Target, a bacterial CULT domain-containing protein: MLIAPNLSLAFLRPQHKKYSNEKLQSFIDVESKEKEAGSEDFILCRQCLQIVTNKAERIEVEGSHCHTFANPHGIIYDIGCFRSAAGCGHVGSYSYEFAWFKGFSWRIAVCKLCLTHLGWLFDSQSNKSFYGLILNRIIDSA

Starting design, a 69-residue minibinder: MSEKLYEIGELLDEAESPEEAAEILREYIPGIPESYIENIVDLKFRGDFGPNFVEVSAEILEIIMKRLQ

Here is the predicted structure of the unmutated complex.
């Protein structure tokens, strides 16, 4: 599942055409309900509208989906917790410094398309992971 | 891993202002889109990378360089 989200590699081949994206070949008129439901459930990068995750991936961590934290420079982030975020890439090594969630290390998560910093991937020693996404940098698809 | 990209990351890490960092990127990565400059500069000056900025910036620049090819 995590290996290539929807990912038939066929979803990736193409595009150097101009298109762009993922999985949704706009000319394939699949008039099934599955396509419609997926479209309305997406959560997008606010900067470039890349699909980052979906509403079904929301989770609660330590009793809440939303958390407010300050980084070491005093910048305040409101984050939402998600089980997965296929539209994010991760950069850098794991760190435990200033970690907001006990027992979790973190890595920077960026939008795979525009590289905007969207949040952090948190990993624990028990192989559990989740994303903390900066809520004002993502947007519901409607 | 490109040693050159790490050297650029070190220059960015030493920059003392957003303007200085942006000029380093323009000088060393010709043709870099301004939106990527803004993202790297934001990451640097908001301090969200912990001790890893050089590595984080080098990895981001590697992605950018592949896209510019």
């Amino acid at each position: 599942m995590l290996i290539a989200p929807n990912l038939s590699l066929a979803f990736l081949r193409p595009q150097h055409k101009k298109y762009s994206n993922e999985k949704l070949q706009s000319f394939i008129d699949v008039e099934s309900k599955e396509k419609e439901a997926g479209s309305e459930d997406f959560i997008l990068c606010r900067q470039c509208l890349q699909i980052v995750t979906n509403k079904a991936e929301r989770i609660e961590v330590e009793g809440s989906h939303c958390h407010t934290f300050a980084n070491p420079h005093g910048i305040i982030y409101d984050i939402g917790c998600f089980r997965s975020a296929a539209g994010c890439g991760h950069v850098g090594s794991y760190s435990y410094e200033f970690a907001w969630f006990k027992g979790f290390s973190w890595r920077i998560a960026v939008c795979k398309l525009c590289l905007t910093h969207l949040g952090w991937l948190f990993d624990s020693q028990s192989n559990k992971s989740f994303y903390g996404l900066i809520l004002n940098r993502i947007i519901d698809s409607a | 891993m490109s040693e050159k990209l790490y050297e650029i990351g070190e220059l960015l890490d030493e920059a003392e202002s957003p303007e200085e960092a942006a000029e380093i990127l323009r000088e060393y990565i010709p043709g870099i889109p301004e939106s990527y400059i803004e993202n790297i500069v934001d990451l640097k000056f908001r301090g969200d990378f912990g001790p890893n900025f050089v590595e984080v910036s080098a990895e981001i620049l590697e992605i950018i360089m592949k896209r510019l090819q």

The binder meets the target with helix 3, helix 4 and the loop between them. Helix 3 runs from target Cys114 and Leu115 toward Arg137, the loop lies by target Asn71, Tyr77 and Glu97, and helix 4 covers target Val91 to Ser93 and Leu115. All structures and mutation effects here are computed, not measured. Each variant is compared with the reference, meaning the best design so far, and mutations always refer to the binder.

For Asp48Gly/Glu55Lys, the predicted outcome against the starting design is a gain. Loop residue Asp48 hydrogen bonds to target Asn71 and Tyr77 and rests against His117 and Trp120, whereas glycine only grazes target His73. On helix 4, Lys55 keeps a hydrogen bond to target Ser93, and binder Leu43 and Val56 now reach target Ile108. Removing a partly buried carboxylate may let the binder settle closer, though neither mutation is tested alone. This becomes the reference.

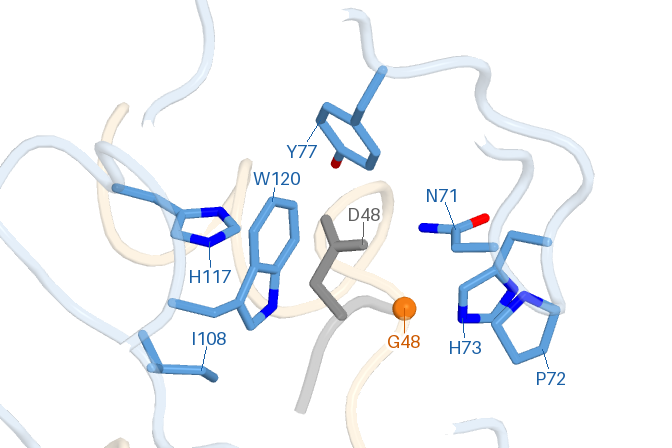
Asp48Gly near target Asn71, Tyr77, His117 and Trp120, with the old side chain gray, the new one orange and target residues blue. Here and below, any dashes link polar atoms that lie close in one sampled model; a bond that most other predictions lack is treated as absent in the text.

After Arg46Glu/Lys55Arg, the binder is predicted to hold on more loosely. Glu46 on helix 3 turns a like-charge encounter with target Arg137 into a salt bridge, but binder Asp42 loses its own bridge to that arginine, and position 46 stops touching target Ile75. Arg55 makes the same contacts as lysine. The salt bridge seems merely to move.

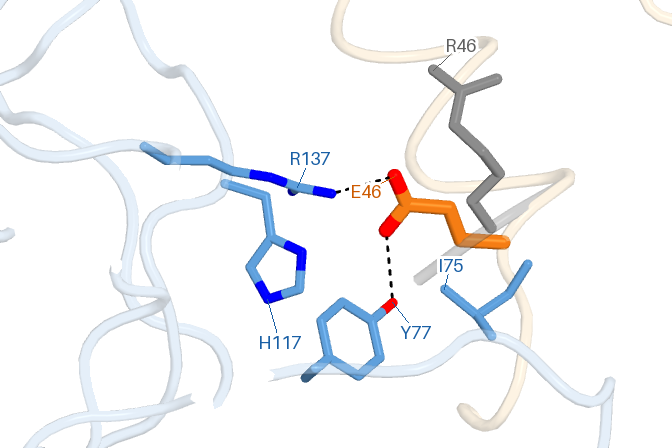
Arg46Glu with target Ile75, Tyr77 and Arg137.

In the model, Tyr36His/Arg46His/Gly50Ala/Arg67His appears to leave the binder far worse at binding. His36 still meets target Leu115, and Ala50 makes little contact. His46 loses the backbone hydrogen bonds to target Asn71 and Tyr77, while His67 on helix 4 loses arginine's bonds to the backbone of target Lys112 and Leu113, plausibly for lack of reach.

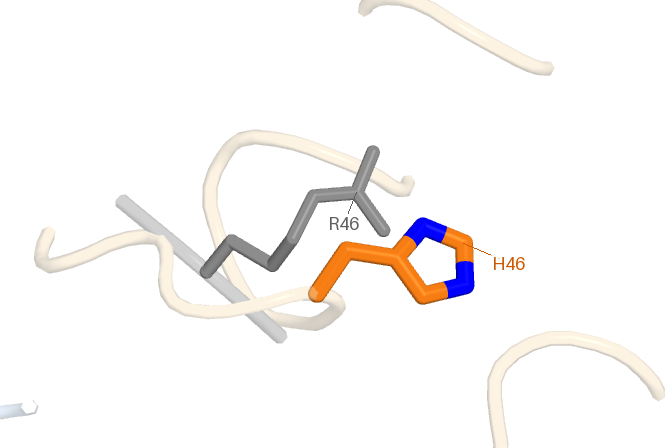
Arg46His, with the old binder overlaid on the new pose and no target residue near enough to draw.

It seems that Asp42Gln/Gly50Tyr/Ile64Val/Arg67Tyr is very unfavorable to predicted binding. No reliable pose emerges, so the explanation is guesswork. The mutations remove the charge facing target Arg137, add bulk to the loop, shorten a side chain on target Leu115 and replace the arginine that bonds to the target backbone.

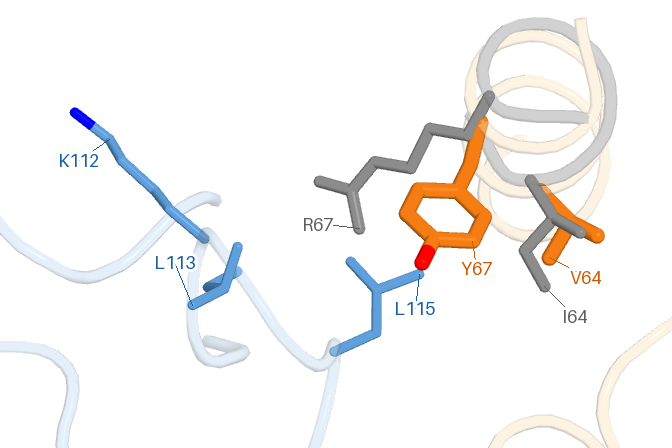
Arg67Tyr and Ile64Val overlaid on the earlier design's pose, with target Lys112, Leu113 and Leu115.

Per the model, Asp42Glu/Asn52Glu probably lowers affinity sharply. Glu42 keeps the salt bridge to target Arg137, but Glu52 in the loop hardly meets target Ser93, where asparagine sits against both Gly92 and Ser93. Binder Leu43 also leaves target Ile108. The longer side chains may fit less well, although these modest shifts don't fully explain the drop.

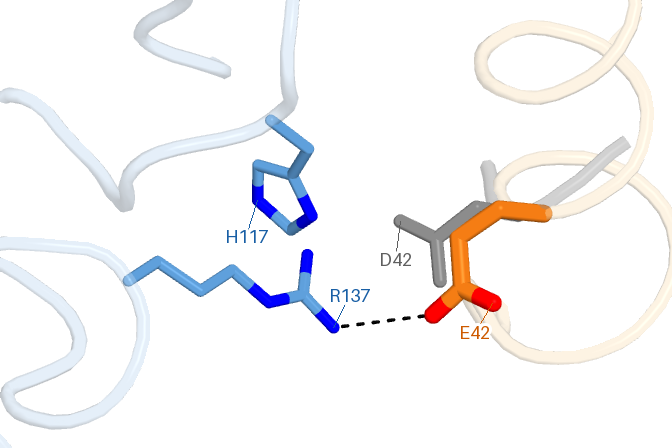
Asp42Glu with target His117 and Arg137.

Once Asn39Ser/Arg46Ile/Gly48Asp/Phe49Tyr is introduced, the binder is expected to be much weaker. Ser39 keeps the hydrogen bond to the backbone of target Cys114 but loses Thr116, and Ile46 loses the backbone bond to target Asn71. The restored Asp48 doesn't recover its original hydrogen bonds, and Tyr49 only skims target Trp106, which phenylalanine rests on. Any of these could contribute.

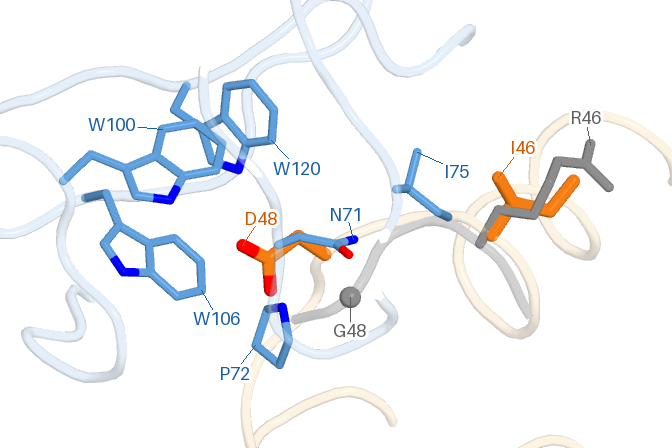
Arg46Ile and Gly48Asp, with the old binder overlaid on the new pose, near target Asn71, Pro72, Ile75 and Trp106.

The computed outcome for Lys44Thr/Phe45Tyr is a loss. Both helix 3 positions are peripheral, at most brushing target His73 before or after. Elsewhere, binder Asn39 loses target Thr116 and Arg46 loses its backbone bond to target Tyr77. The effect may be indirect, since threonine suits a helix less well than lysine.

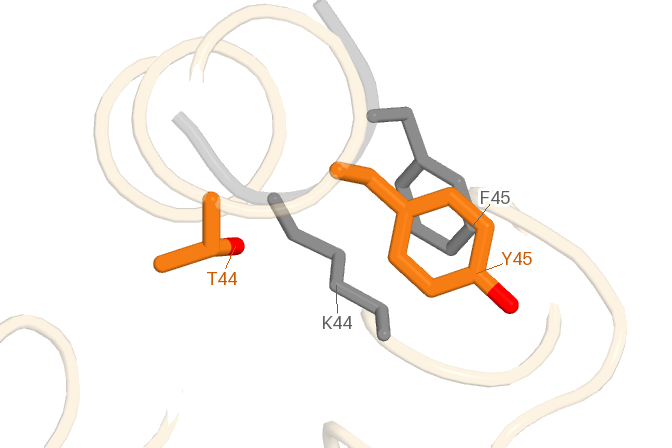
Phe45Tyr and Lys44Thr, with no target residue close enough to show.

With Leu43Tyr/Arg67Lys, the binder's predicted grip is far looser, and the model cannot place it with confidence. Leu43 normally lies against target Ile108 and His117, where tyrosine may be too large. Lysine keeps the charge at 67 but lacks arginine's broad hydrogen-bonding head.

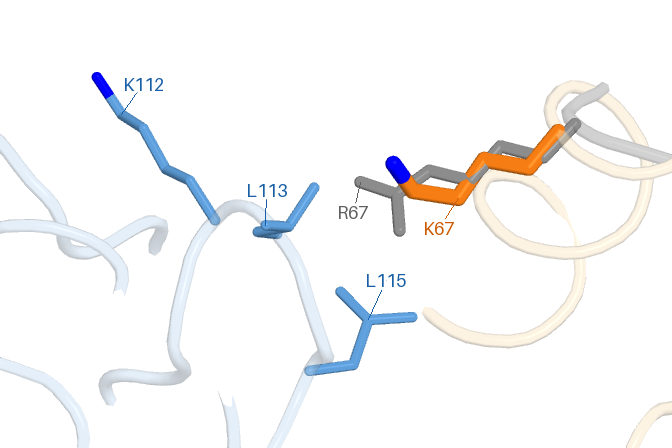
Arg67Lys overlaid on the earlier design's pose, beside target Lys112, Leu113 and Leu115.

Asn39His/Arg46Tyr/Glu59Gln/Ile64Val appears to make the binder much worse at binding in the model. His39 and Gln59 preserve the old contacts, including hydrogen bonds to the backbone of target Cys114 and Gly92, respectively. Tyr46 loses the backbone bond to target Tyr77, and the shorter Val64 scarcely reaches target Leu115. Thinner hydrophobic packing could contribute, but the contacts explain only so much.

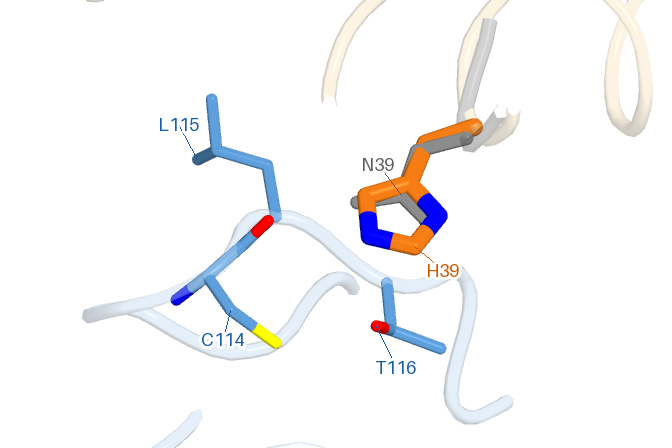
Asn39His with target Cys114, Leu115 and Thr116.

Leu43Met/Arg46Glu seems about inconsequential for predicted binding, and the reference stays. Met43 keeps target His117 but loses Ile108, and Glu46 again takes over target Arg137 from binder Asp42. So glutamate at 46 can be tolerated. Its earlier loss may owe something to Lys55Arg, or methionine may compensate here.

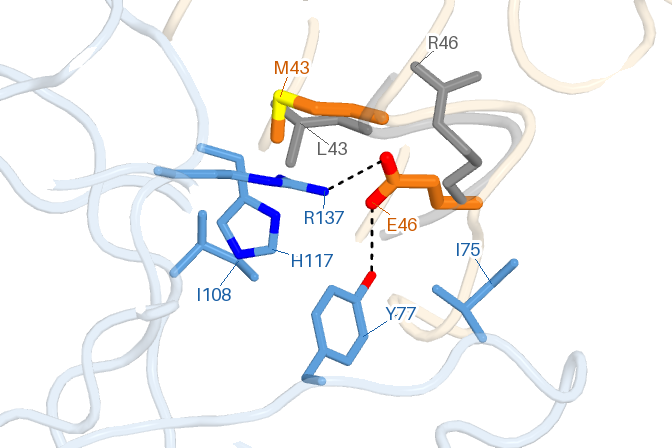
Arg46Glu and Leu43Met with target Tyr77, Ile108, His117 and Arg137.

According to the model, Pro51Glu/Ile64Glu probably cuts affinity severely. Pro51 rests against target Glu97, so glutamate there brings like charges together. Glu64 still touches target Leu115, but offers a charged group to a hydrophobic partner, and binder Tyr36 loses contact with that leucine. Both mutations look chemically mismatched.

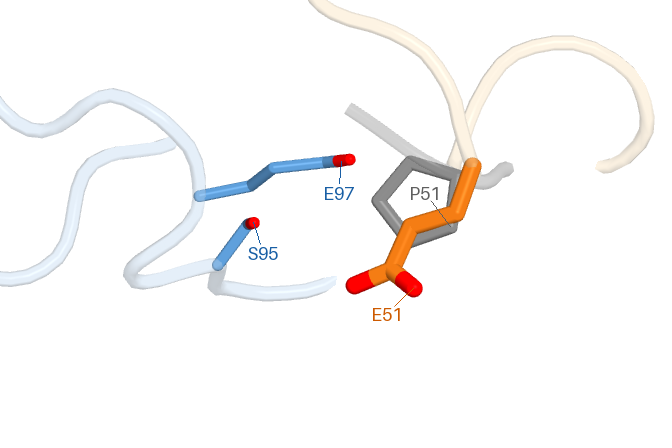
Pro51Glu with target Ser95 and Glu97.

With Tyr36Phe/Lys44Tyr/Arg46His/Ile63Met in place, the design becomes a far weaker binder by prediction. Tyr36 and Ile63 both contact target Leu115 in the reference, and Arg46His has already appeared in a large loss. Without a trustworthy pose, the cause remains open.

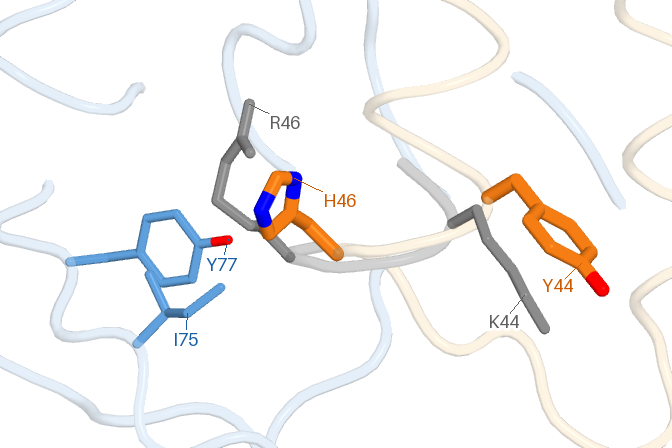
Arg46His and Lys44Tyr with target Ile75 and Tyr77.

For Phe45Trp/Arg67Lys, the predicted result is a large loss. Trp45 stays as marginal to target His73 as phenylalanine. Lys67 bonds to the backbone of target Lys112 but no longer to Leu113. Every variant replacing Arg67 fares badly, which suggests that its guanidinium matters, although it never changes alone.

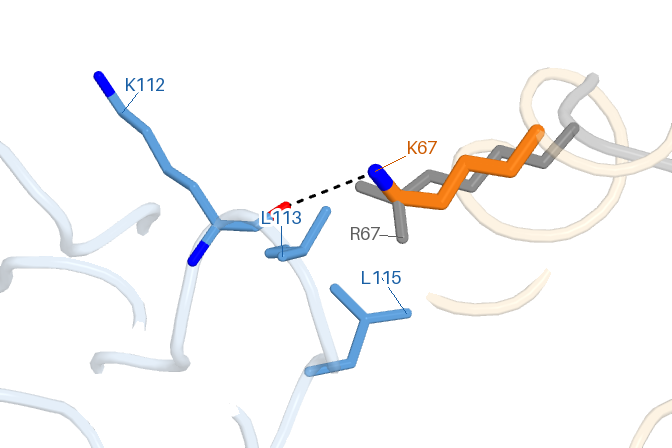
Arg67Lys with target Lys112, Leu113 and Leu115.

After Gly47Ala/Phe49Pro/Gly50Ile/Asn52Asp, the binder is predicted to hold the target more tightly. Ala47, at the end of helix 3, adds no real contact, but the loop rearranges its packing. Position 49 trades target Trp106 for Pro72, His73 and Phe98, Ile50 covers target Ile108, and binder Pro51 picks up Trp106. Asp52 hydrogen bonds to target Ser93, and the Gly48 backbone to target Asn71. A stiffer loop covering more nonpolar surface is a plausible reason. All four mutations carry into the new reference.

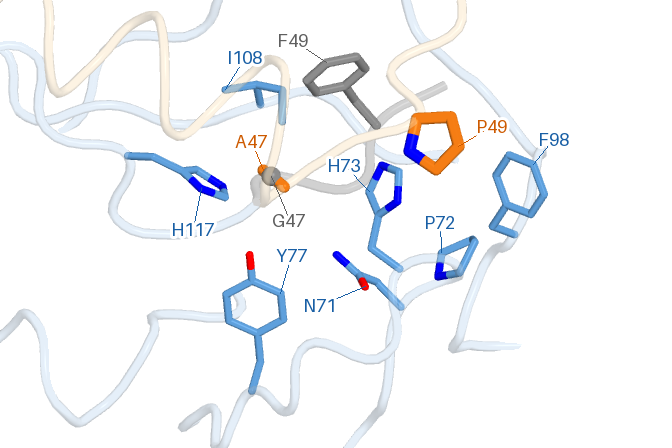
Phe49Pro and Gly47Ala with target Asn71, Pro72, His73, Tyr77 and Phe98.

In the model, Arg46Gly/Pro51Phe/Lys55Glu/Ile63Val appears to leave binding far worse. Phe51 keeps target Glu97 but loses Trp106, and the hydrogen bonds from binder Gly48 and Asp52 disappear. Glu55 still bonds to target Ser93, and Val63 still touches target Leu115. Adding a glycine to helix 3 while removing a proline may loosen the loop.

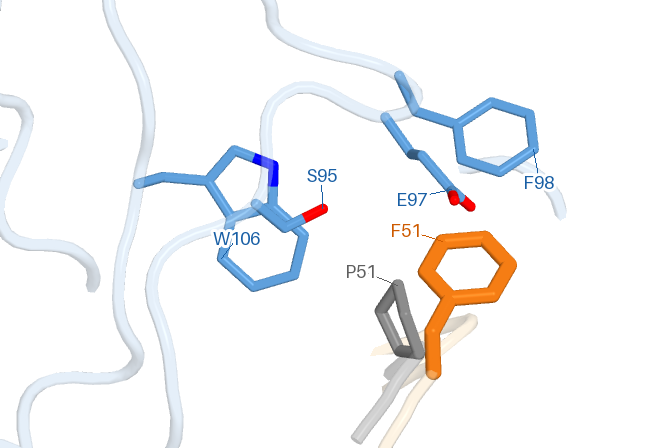
Pro51Phe with target Glu97, Phe98 and Trp106.

Pro49Asp/Pro51Asn seems unfavorable to predicted binding. Asp49 keeps target Pro72 and Phe98 but loses His73, while Asn51 shifts from target Glu97 and Trp106 to Ser95. Binder Gly48 and Asp52 again lose their hydrogen bonds, consistent with the prolines holding the loop in shape.

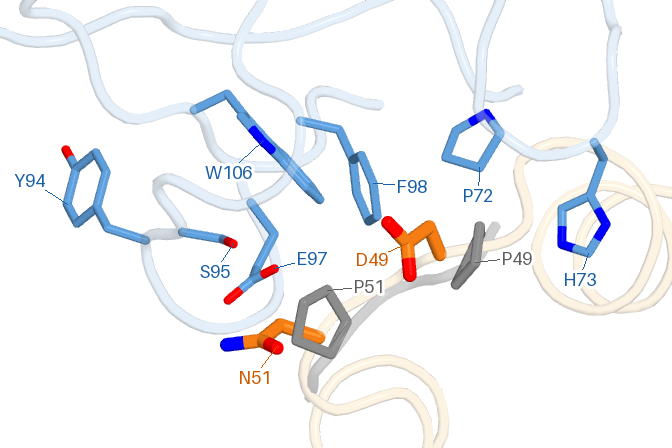
Pro49Asp and Pro51Asn with target Pro72, His73, Ser95, Glu97, Phe98 and Trp106.

The best design overall is Gly47Ala/Asp48Gly/Phe49Pro/Gly50Ile/Asn52Asp/Glu55Lys. It is predicted to bind far better than the start, with a confidently modelled interface.

Its sequence: MSEKLYEIGELLDEAESPEEAAEILREYIPGIPESYIENIVDLKFRAGPIPDFVKVSAEILEIIMKRLQ

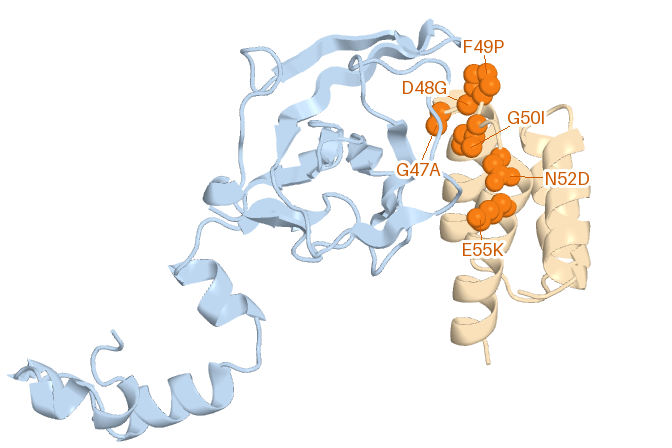
The whole final complex, with the target pale blue, the binder pale orange and side chains that differ from the start as orange spheres.

Since the mutations all come in groups, the preferences at single positions are inferences. The predictions favor a compact, largely nonpolar binder loop: glycine at 48 bonding through its backbone to target Asn71 and His73, proline at 49 against Pro72 and Phe98, isoleucine at 50 on Ile108, and proline at 51 by Trp106 and Glu97. A short polar side chain at 52, along with Lys55, suits target Ser93.

On the helices, they favor hydrophobic side chains at binder 56 and 60 over target Val91, at 36, 63 and 64 around target Leu115, and leucine at 43 by target Ile108 and His117. Binder Asn39, Glu59 and Arg67 supply hydrogen bonds to the target backbone, and Asp42 pairs with target Arg137. Arginine remains the safest choice at 46, though glutamate can be tolerated. The predictions argue against replacing Arg67 or the loop prolines, shrinking or charging position 64, putting an acid at 51 beside target Glu97, and placing a bulky aromatic at 43.